Nanobody replacements against a cohesin domain-containing protein

The target is a cohesin domain-containing protein: MRPVRVTVTGVDVSAPIPIDQYLNPTNVGLGVDILTGTATYTVEHTFDDVFDENFNPATATWFPHPTLQGQVADADGNYAFPPTAVRLNVTVSSGGDVRLNLIQAGAID

The starting binder is a nanobody, numbered sequentially along its chain: QVQLQESGGGLVQPGGSLRLSCAASGTIIELYVMGWYRQAPGKERELVASIGYTGRTNYAESVEGRFTISRDNVKNTLYLQMNSLKPEDTAMYYCRDFNDDSWGQGTQVTVSS

The predicted pose of the binder on its target:
């Protein structure tokens, strides 16, 4: 499966990245780059149904990643369990562009 | 396969207005950070304005209050409304899709008497 990425500028959140729930076992690789300036970011995940017609990311329940929360430098991590979606949340920024790279390896059987 | 095409540049007198457009294909501009950059002769390309997924906007200090970034998600088109133009605003203006690191070819804005 090709990598997915999102970028956030300033204090903002990215669009949710849906996780492929049909891949087994779940192994979602995460890399976060601060491209410009400075920023504090958290990778977040939800178990809410992002394909529900009434899904609203502003009111959904988001949990912080155990280690990719409150980060101020480039960092990596993973999910070994299948959240419904992942997003990037930048909470402090001084000219900061932050990019989340997400790789979910697939099995081709 | 992301294609960005800027238009709406031209020659304008100081104090005038222009609206730049960036027609996008191969991407859904609503989902990603989109922005306008400019490059004046002898200068590095600089961010002018950006708009994020939630609709939050950011502006360079030099243009704040004069320029407005917006988008039409139905037409998949990004805009930059430029008011109270100054000679310092003379530059090539570029549209950028931050997600794919894609750029348009640019549209020239020239502010002179």
């Amino acid at each position: 499966m090709r990598p997915v990425r999102v970028t956030v500028t300033g204090v903002d959140v990215s669009a949710p990245i849906p996780i492929d729930q049909y891949l087994n076992p779940t192994n979602v690789g995460l890399g976060v780059d601060i491209l410009t300036g400075t920023a504090t970011y958290t990778v977040e995940h939800t178990f809410d149904d992002v394909f529900d017609e009434n899904f609203n990311p502003a009111t959904a329940t988001w949990f912080p990643h155990p280690t990719l929360q409150g980060q101020v430098a480039d960092a990596d991590g993973n999910y070994a369990f299948p959240p419904t979606a992942v997003r990037l949340n930048v909470t402090v920024s001084s000219g900061g562009d932050v990019r989340l790279n997400l790789i979910q390896a697939g099995a081709i059987d | 396969q992301v294609q960005l095409q800027e238009s709406g540049g031209g020659l304008v007198q100081p104090g005038g207005s222009l609206r730049l457009s960036c027609a996008a294909s191969g991407t859904i501009i609503e989902l990603y950070v989109m922005g306008w950059y400019r490059q004046a002769p002898g200068k590095e390309r600089e961010l002018v304005a950006s708009i994020g997924y939630t609709g939050r906007t950011n502006y360079a200090e030099s243009v704040e209050g004069r320029f407005t970034i917006s988008r039409d998600n139905v037409k998949n088109t990004l805009y930059l409304q430029m008011n109270s133009l100054k000679p310092e605003d003379t530059a090539m203006y570029y549209c950028r899709d931050f997600n794919d690191d894609s750029w348009g070819q640019g549209t020239q804005v020239t502010v002179s008497s």

All structures and binding outcomes here are predictions drawn from computer models, not measurements.

Problem. A variant of the starting design combines L31F, T54H and F98H. Binder Leu31 in CDR1 grazes target Ala15, Thr54 in CDR2 hydrogen-bonds to target Asp12, and Phe98 in CDR3 lies against target Thr7 and Thr9. Should these replacements go into the affinity-maturation round?

Solution. No; they are predicted to undermine binding. The variant cannot be placed reliably on the target, so its contacts are unknown and no single replacement can be blamed.

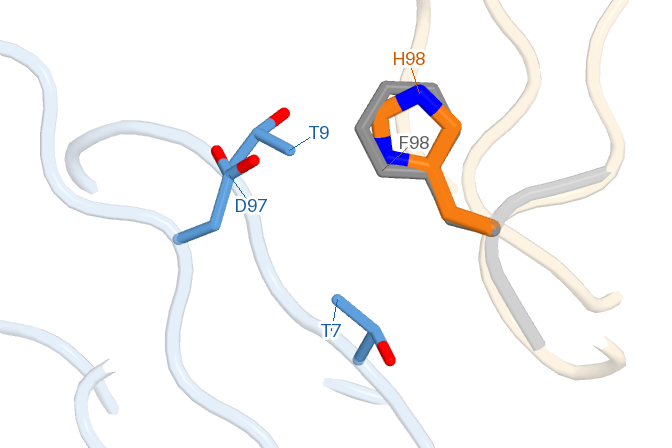
F98H laid onto the earlier pose near target Thr7, Thr9 and Asp97, with the old side chain gray, the new one orange and target residues blue. Dashes in these pictures mark polar contacts in a single prediction; the text goes by what most predictions agree on, which may be fewer bonds.

Problem. The next variant makes only F98Y. Besides covering the two target threonines, binder Phe98 forms a backbone hydrogen bond to Thr7. Is binding tightened or loosened?

Solution. Tightened, by the look of the model, and this becomes the best design so far. Tyr98 still covers both threonines, while its backbone now bonds to target Arg99. A ring with a polar tip may suit this polar strand surface, even though binder Arg96 ends up near the like-charged target Arg99.

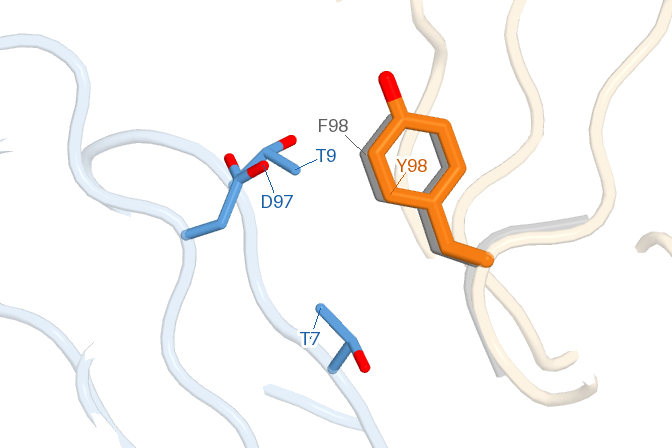
F98Y with target Thr7, Thr9 and Asp97.

Problem. Y98E exchanges the binder ring lying over target Thr7 and Thr9 for an acid. What happens to affinity?

Solution. Predicted affinity falls sharply, and no dependable binding mode emerges. Glutamate lacks the ring's flat surface and would bring negative charge near target Asp97, either of which could be responsible.

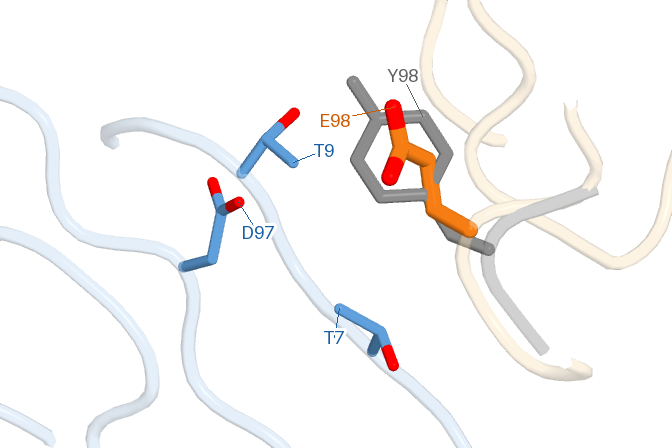
Y98E laid onto the earlier pose, with target Thr7, Thr9 and Asp97.

Problem. R56S and D100W are added to the F98Y design. Binder Arg56 in CDR2 contacts target Val11 and Asp12 and hydrogen-bonds to the Val11 backbone, while Asp100 in CDR3 has no lasting partner. Should the pair go into affinity maturation?

Solution. Optional; predicted binding seems unaffected, and the pair is not carried forward. Ser56 only skims its target neighbors, Trp100 brushes target Arg5, and binder Asn99 gains hydrogen bonds to the backbone of target Arg5 and Val6. Either gains offset losses, or neither matters much.

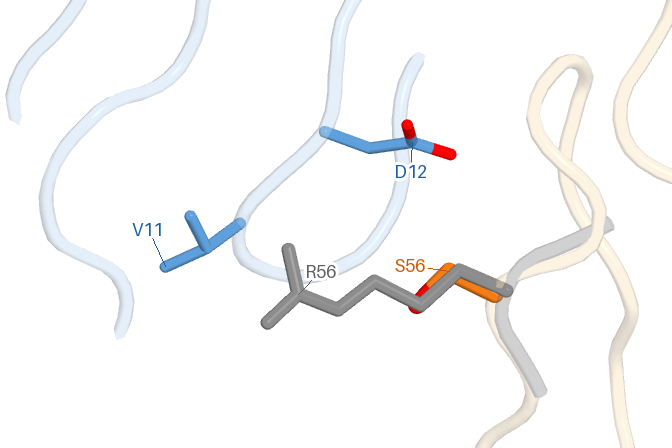
R56S with target Val11 and Asp12.

Problem. Now R56S is made alone, removing the binder's long side chain beside target Val11 and Asp12. Is binding tightened or loosened?

Solution. Seemingly neither, in the model, so Arg56 stays. Serine again makes only faint contact, suggesting that the arginine's hydrogen bond is dispensable. By comparison, D100W appears to have added little in the previous variant.

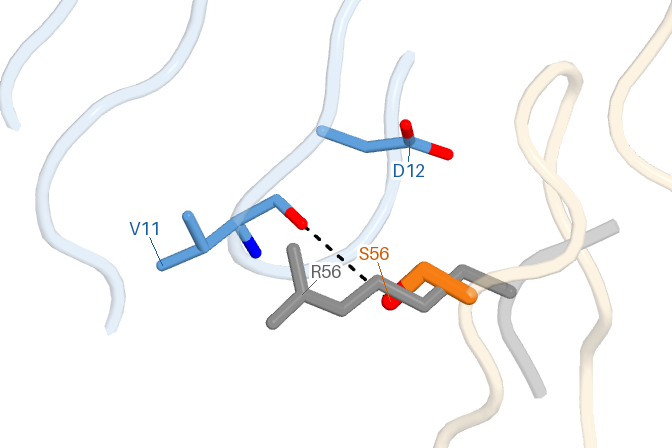
R56S with target Val11 and Asp12.

Problem. A variant combines V33P, Y53F and R56K. Binder Val33 in CDR1 rests on target Val8 and Thr9, Tyr53 in CDR2 covers the target loop from Ser14 to Pro16, and Arg56 bonds to the target Val11 backbone. What happens to affinity?

Solution. Predicted affinity rises greatly, and all three enter the best design so far. Pro33 sits on target Thr7 and Thr9. Phe53 extends its reach to target Val13 and Pro57 and makes a backbone hydrogen bond to Asp12, while Lys56 makes little contact. Binder Arg96 trades its closeness to target Arg99 for a salt bridge with target Asp97. The whole binder may be seated better, but the credit cannot be divided among the three.

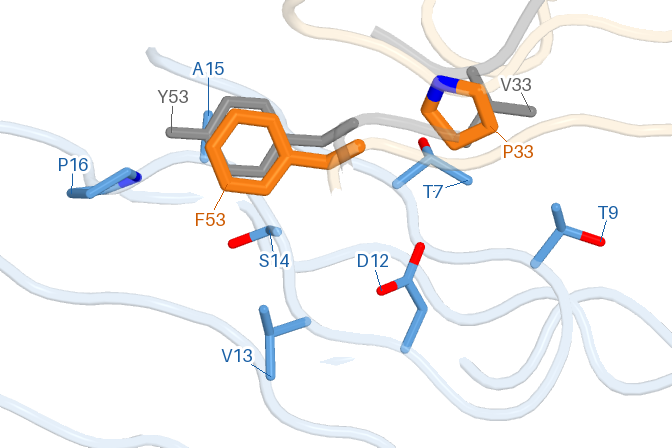
Y53F and V33P with target Thr7, Thr9 and the loop from Asp12 to Pro16.

Problem. K56N is paired with N99S. Binder Lys56 lightly touches target Val11 and Asp12, whereas binder Asn99 in CDR3 hydrogen-bonds to target Arg5 and Thr7 and rests against Val6. Do these belong in affinity maturation?

Solution. No; they seem to weaken modelled binding. Asn56 gains a bond to the target Val11 backbone, but Ser99 only grazes Arg5, and binder Pro33 loses target Thr9. Serine is probably too short to reproduce the amide's hydrogen bonds along the strand, though it is not tested alone.

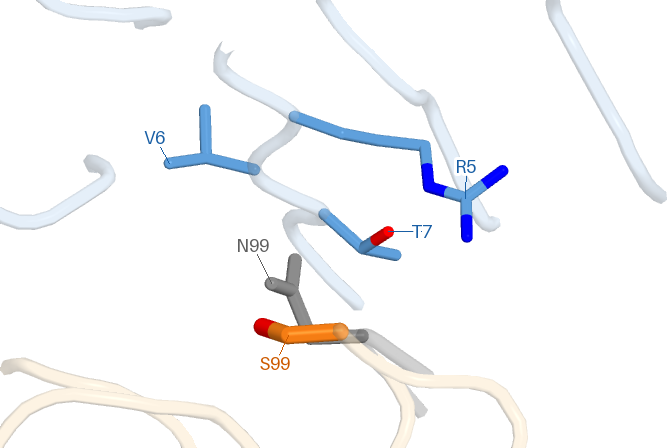
N99S with target Arg5, Val6 and Thr7.

Problem. Consider L31I, F53I and Y98S. Binder Leu31 meets target Ala15, Phe53 spans target Val13 to Pro16 plus Pro57, and Tyr98 lies against target Thr9 and Asp97. Is binding tightened or loosened?

Solution. Much loosened, according to the prediction, which settles on no clear complex. Removing both aromatic rings plausibly strips away too much contact surface, although the individual effects are unknown.

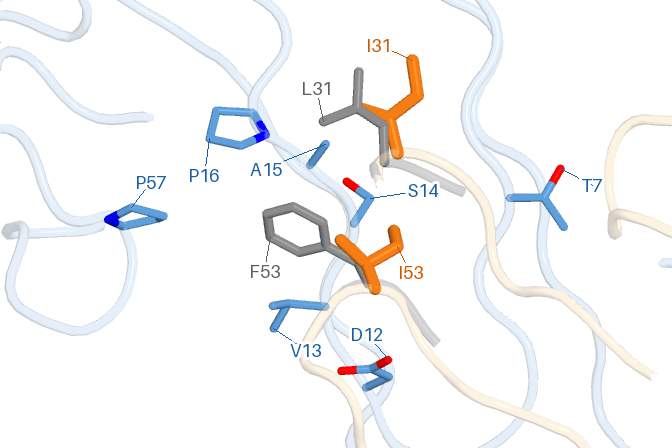
F53I and L31I laid onto the earlier pose, with target Thr7, Asp12 to Pro16, and Pro57.

Problem. P33Q and T54Q put glutamines where binder Pro33 meets target Thr7 and Thr9 and binder Thr54 bonds to target Asp12. What happens to affinity?

Solution. Computed affinity drops steeply, and the binder's placement becomes uncertain. Long, flexible side chains may fit poorly where compact ones sat close to the target. Either or both could be at fault.

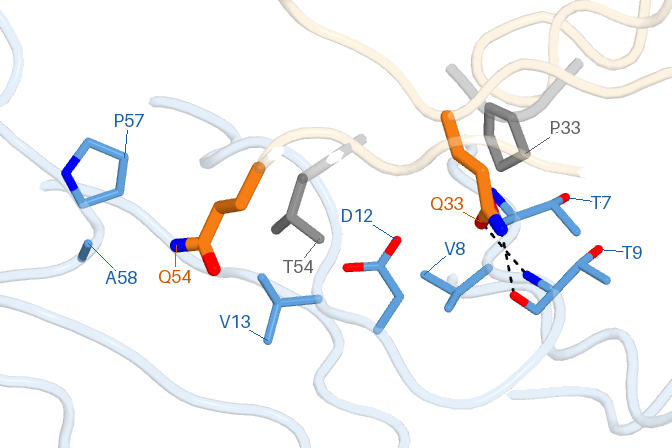
P33Q and T54Q with target Thr7, Val8, Thr9, Asp12 and Val13.

Problem. P33Y alone sets an aromatic side chain where the binder's proline meets target Thr7 and Thr9. Should it go into affinity maturation?

Solution. No; it is predicted to undermine binding badly. Tyr33 touches target Val8, Thr9 and Asp12 and hydrogen-bonds to the last two. However, binder Phe53 loses its Asp12 bond and Val13 contact, and the bridge from binder Arg96 to target Asp97 breaks. The bulky ring probably wins its own contacts by shifting the rest of the binder.

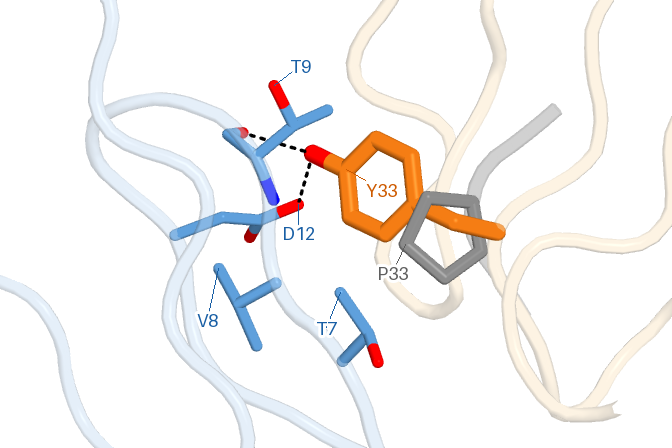
P33Y with target Thr7, Val8, Thr9 and Asp12.

Problem. K56Y accompanies R96H. Binder Lys56 skims target Val11 and Asp12, and Arg96 in CDR3 pairs with target Asp97. Is binding tightened or loosened?

Solution. Loosened considerably, it appears, with no trustworthy arrangement in the model. Histidine is shorter than arginine and mostly uncharged, so it is unlikely to keep the salt bridge. The ring at position 56 could also interfere.

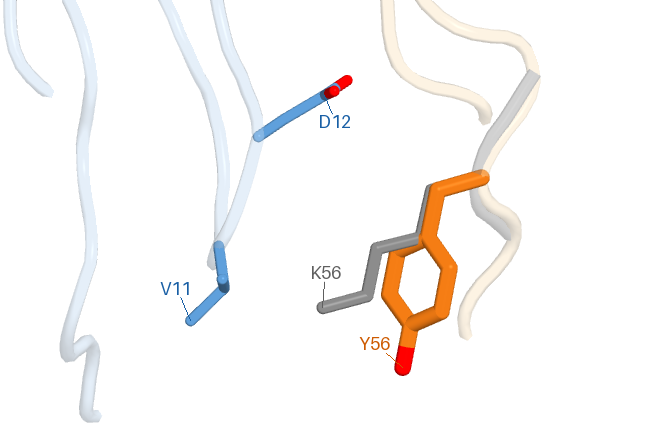
K56Y laid onto the earlier pose, with target Val11 and Asp12.

Problem. P33E and N99D introduce acids where binder Pro33 touches target Thr7 and Thr9 and binder Asn99 bonds to target Arg5 and Thr7. What happens to affinity?

Solution. Predicted affinity falls a long way. Asp99 keeps much of the hydrogen bonding, and Glu33 bonds to target Thr9 but sits near the negative target Asp12. As with P33Y, binder Phe53 loses its hold on Asp12 and Val13, and the Arg96 salt bridge disappears. The repeated pattern suggests crowding at position 33, perhaps worsened by repulsion, though N99D may contribute.

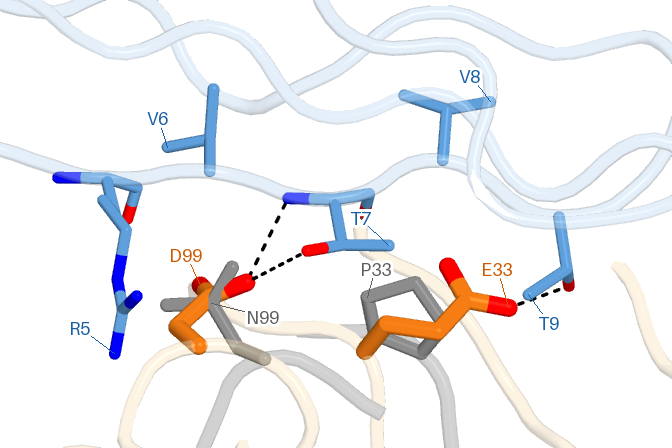
N99D and P33E with the target strand from Arg5 to Thr9.

Problem. A variant carries T54K, K56V and R96N. Binder Thr54 hydrogen-bonds to target Asp12, Lys56 lies loosely beside it, and Arg96 bridges to target Asp97. Should these go into affinity maturation?

Solution. No; they seem to damage predicted binding severely, leaving no reliable complex to inspect. Two interactions with target aspartates are disturbed together, and a lysine near Asp12 apparently does not compensate.

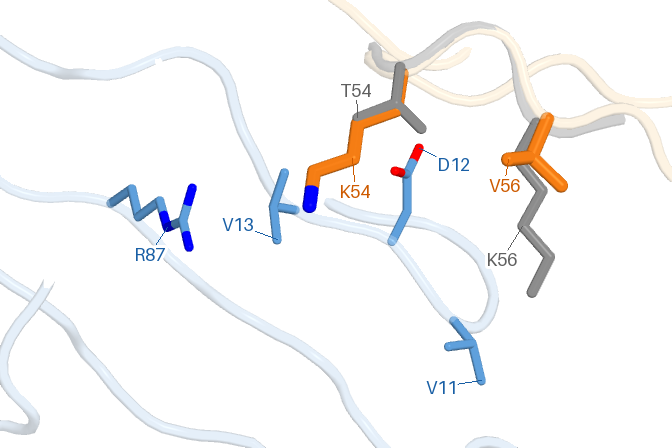
T54K and K56V laid onto the earlier pose, with target Val11, Asp12, Val13 and Arg87.

Problem. Y32I, S50I and G52D alter three light contacts: binder Tyr32 in CDR1 with target Arg5 and Val6, and Ser50 and Gly52 in CDR2 with target Thr9 and Asp12, respectively. Is binding tightened or loosened?

Solution. Greatly loosened in the prediction, and the binder finds no convincing position. Light contact need not mean spare room: Ile50 and Asp52 add bulk, and Asp52 would approach the like-charged target Asp12. These remain untested as separate causes.

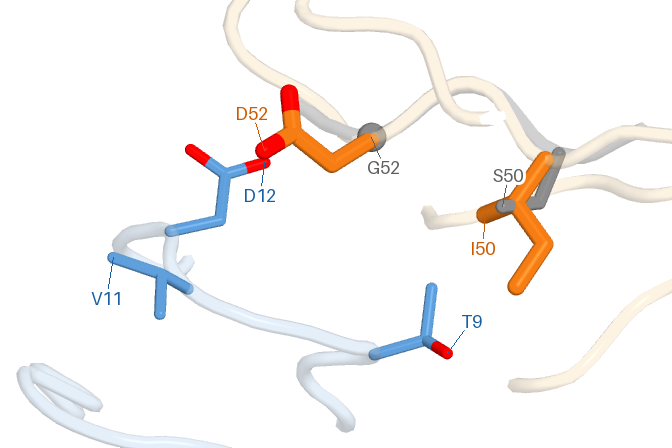
S50I and G52D laid onto the earlier pose, with target Thr9, Val11 and Asp12.

Problem. F53W enlarges the binder ring that covers target Val13 to Pro16 and Pro57. What happens to affinity?

Solution. Modelled affinity falls markedly. Trp53 touches the same residues, but the backbone bond to target Asp12 is gone, as is binder Leu31's contact with target Ala15. The contacts only partly explain so large a drop; the double ring may hold the binder away from this loop.

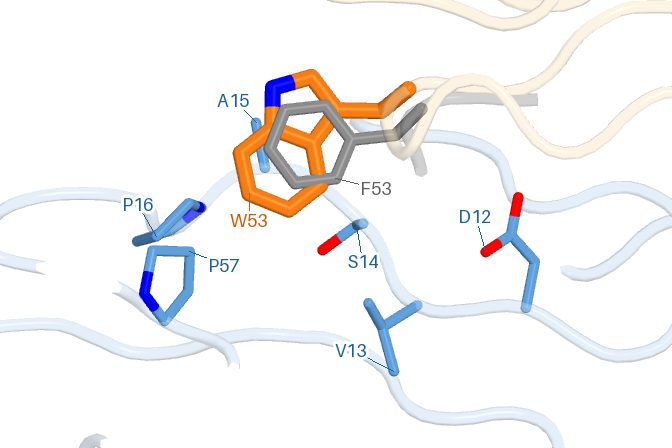
F53W with target Asp12 to Pro16, and Pro57.

Problem. F53Y is combined with D100W. Binder Phe53 covers the same target loop and Pro57, while Asp100 just brushes target Arg5. Should the pair go into affinity maturation?

Solution. Yes; it seems to boost predicted binding and gives the best design so far. Tyr53 keeps the loop contacts and the Asp12 bond, though not Pro57. Trp100 lies against target Arg5, a pairing that can benefit from attraction between a ring and a cation. Binder Pro33 gains target Val8, and the Tyr98 backbone bonds to target Arg99. Neither replacement is isolated here, and D100W showed no evident benefit earlier, so any contribution from it may depend on context.

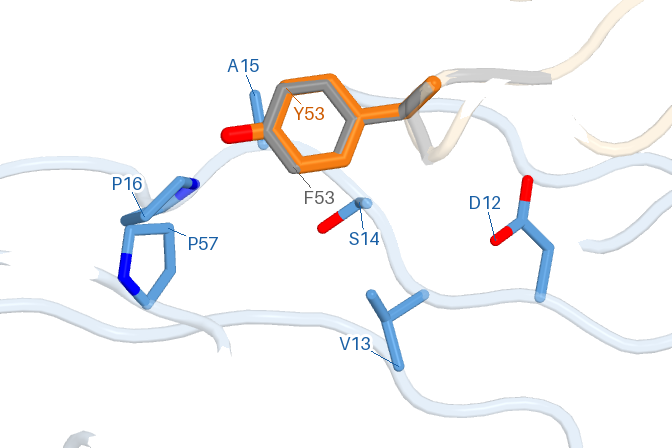
F53Y with target Asp12 to Pro16, and Pro57.

Problem. I28L changes a binder CDR1 residue that has no persistent contact with the target. Is binding tightened or loosened?

Solution. Seemingly neither, as modelled, and Ile28 is retained. Leu28 also stays clear of the target, which probably explains why this conservative exchange matters little.

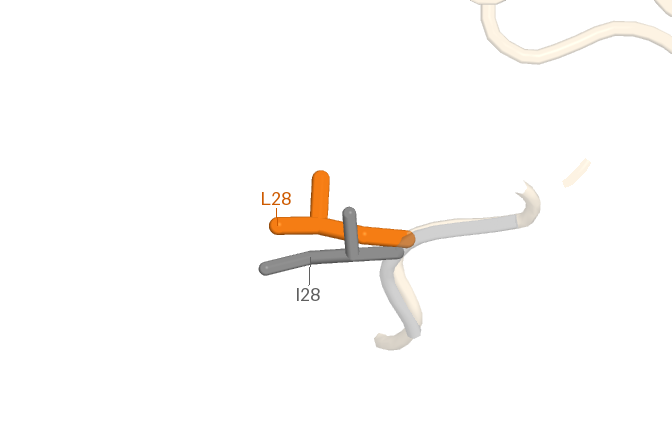
I28L, with no target residue near enough to be drawn.

Problem. D101W replaces the binder CDR3 aspartate that forms salt bridges with target Arg5 and Arg99. What happens to affinity?

Solution. Predicted affinity plunges. Trp101 only grazes target Leu35, and both bridges vanish. Binder Tyr98, Asn99 and Trp100 each lose a contact too, suggesting that the acid anchors this whole stretch of CDR3.

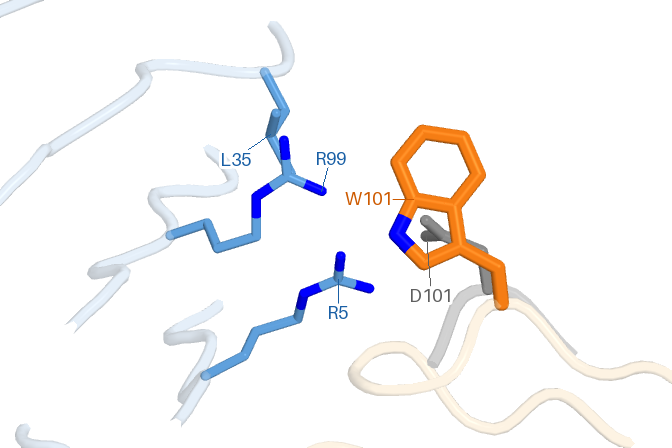
D101W with target Arg5, Leu35 and Arg99.

Problem. A variant combines Y53F, K56R and Y98P. Binder Tyr53 covers target Val13 to Pro16, Lys56 now bonds to the target Val11 backbone, and Tyr98 contacts target Thr9, Asp97 and Arg99. Should these go into affinity maturation?

Solution. No; they are expected to undermine binding heavily, and the modelled placement is unreliable. Phe53 and Arg56 each appeared in earlier best designs, so suspicion falls on Pro98, without proof. Proline removes both the aromatic ring and the backbone's hydrogen-bond donor.

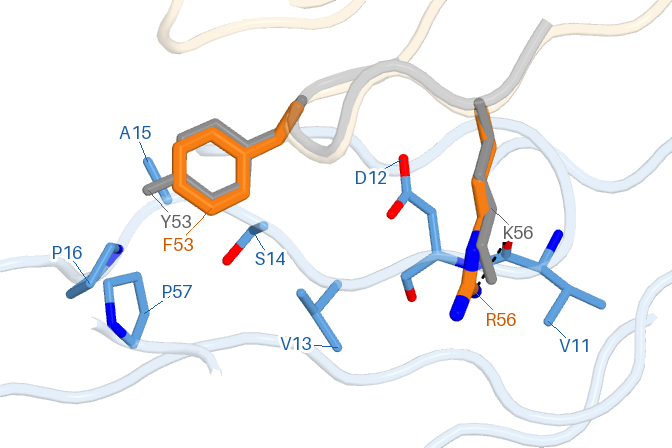
Y53F and K56R laid onto the earlier pose, with target Val11 to Pro16, and Pro57.

The best design overall carries V33P, R56K, F98Y and D100W, and is predicted to bind far better than the start, with a confidently modelled interface: QVQLQESGGGLVQPGGSLRLSCAASGTIIELYPMGWYRQAPGKERELVASIGYTGKTNYAESVEGRFTISRDNVKNTLYLQMNSLKPEDTAMYYCRDYNWDSWGQGTQVTVSS

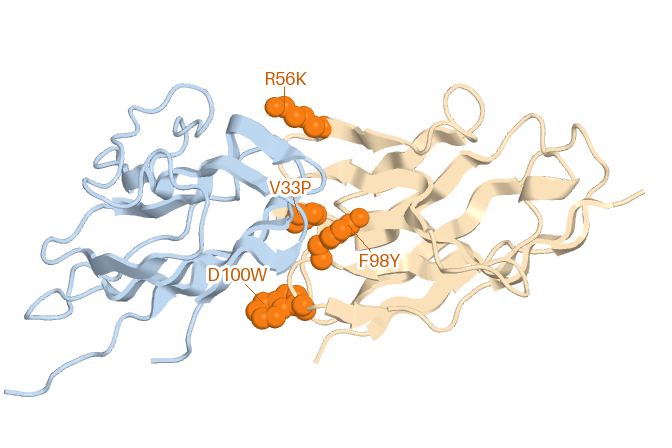
The final complex, with the target pale blue, the binder pale orange and side chains that differ from the start as orange spheres.

Along the target's strands, the predictions favor an acid at binder position 101 to bridge target Arg5 and Arg99, asparagine at 99 to hydrogen-bond along Arg5 to Thr7, and an aromatic ring at 98, preferably tyrosine, against Thr9 and Asp97. Binder position 33 appears to need a compact residue such as proline over target Thr7 to Thr9. Tryptophan at 100 and arginine at 96 are worth keeping, though neither is shown to help alone.

At the target's Val11 to Pro16 loop, the predictions favor tyrosine or phenylalanine at binder position 53 and, less certainly, threonine at 54 to bond with Asp12. Position 56 is more forgiving, accepting arginine, lysine or serine.

The clearest things to avoid are bulk at binder position 33, tryptophan at 53, glutamate at 98 and loss of the acid at 101. Added bulk at 50, 52 or 54 and new acids near target Asp12 also look unfavorable, though only combined replacements support that.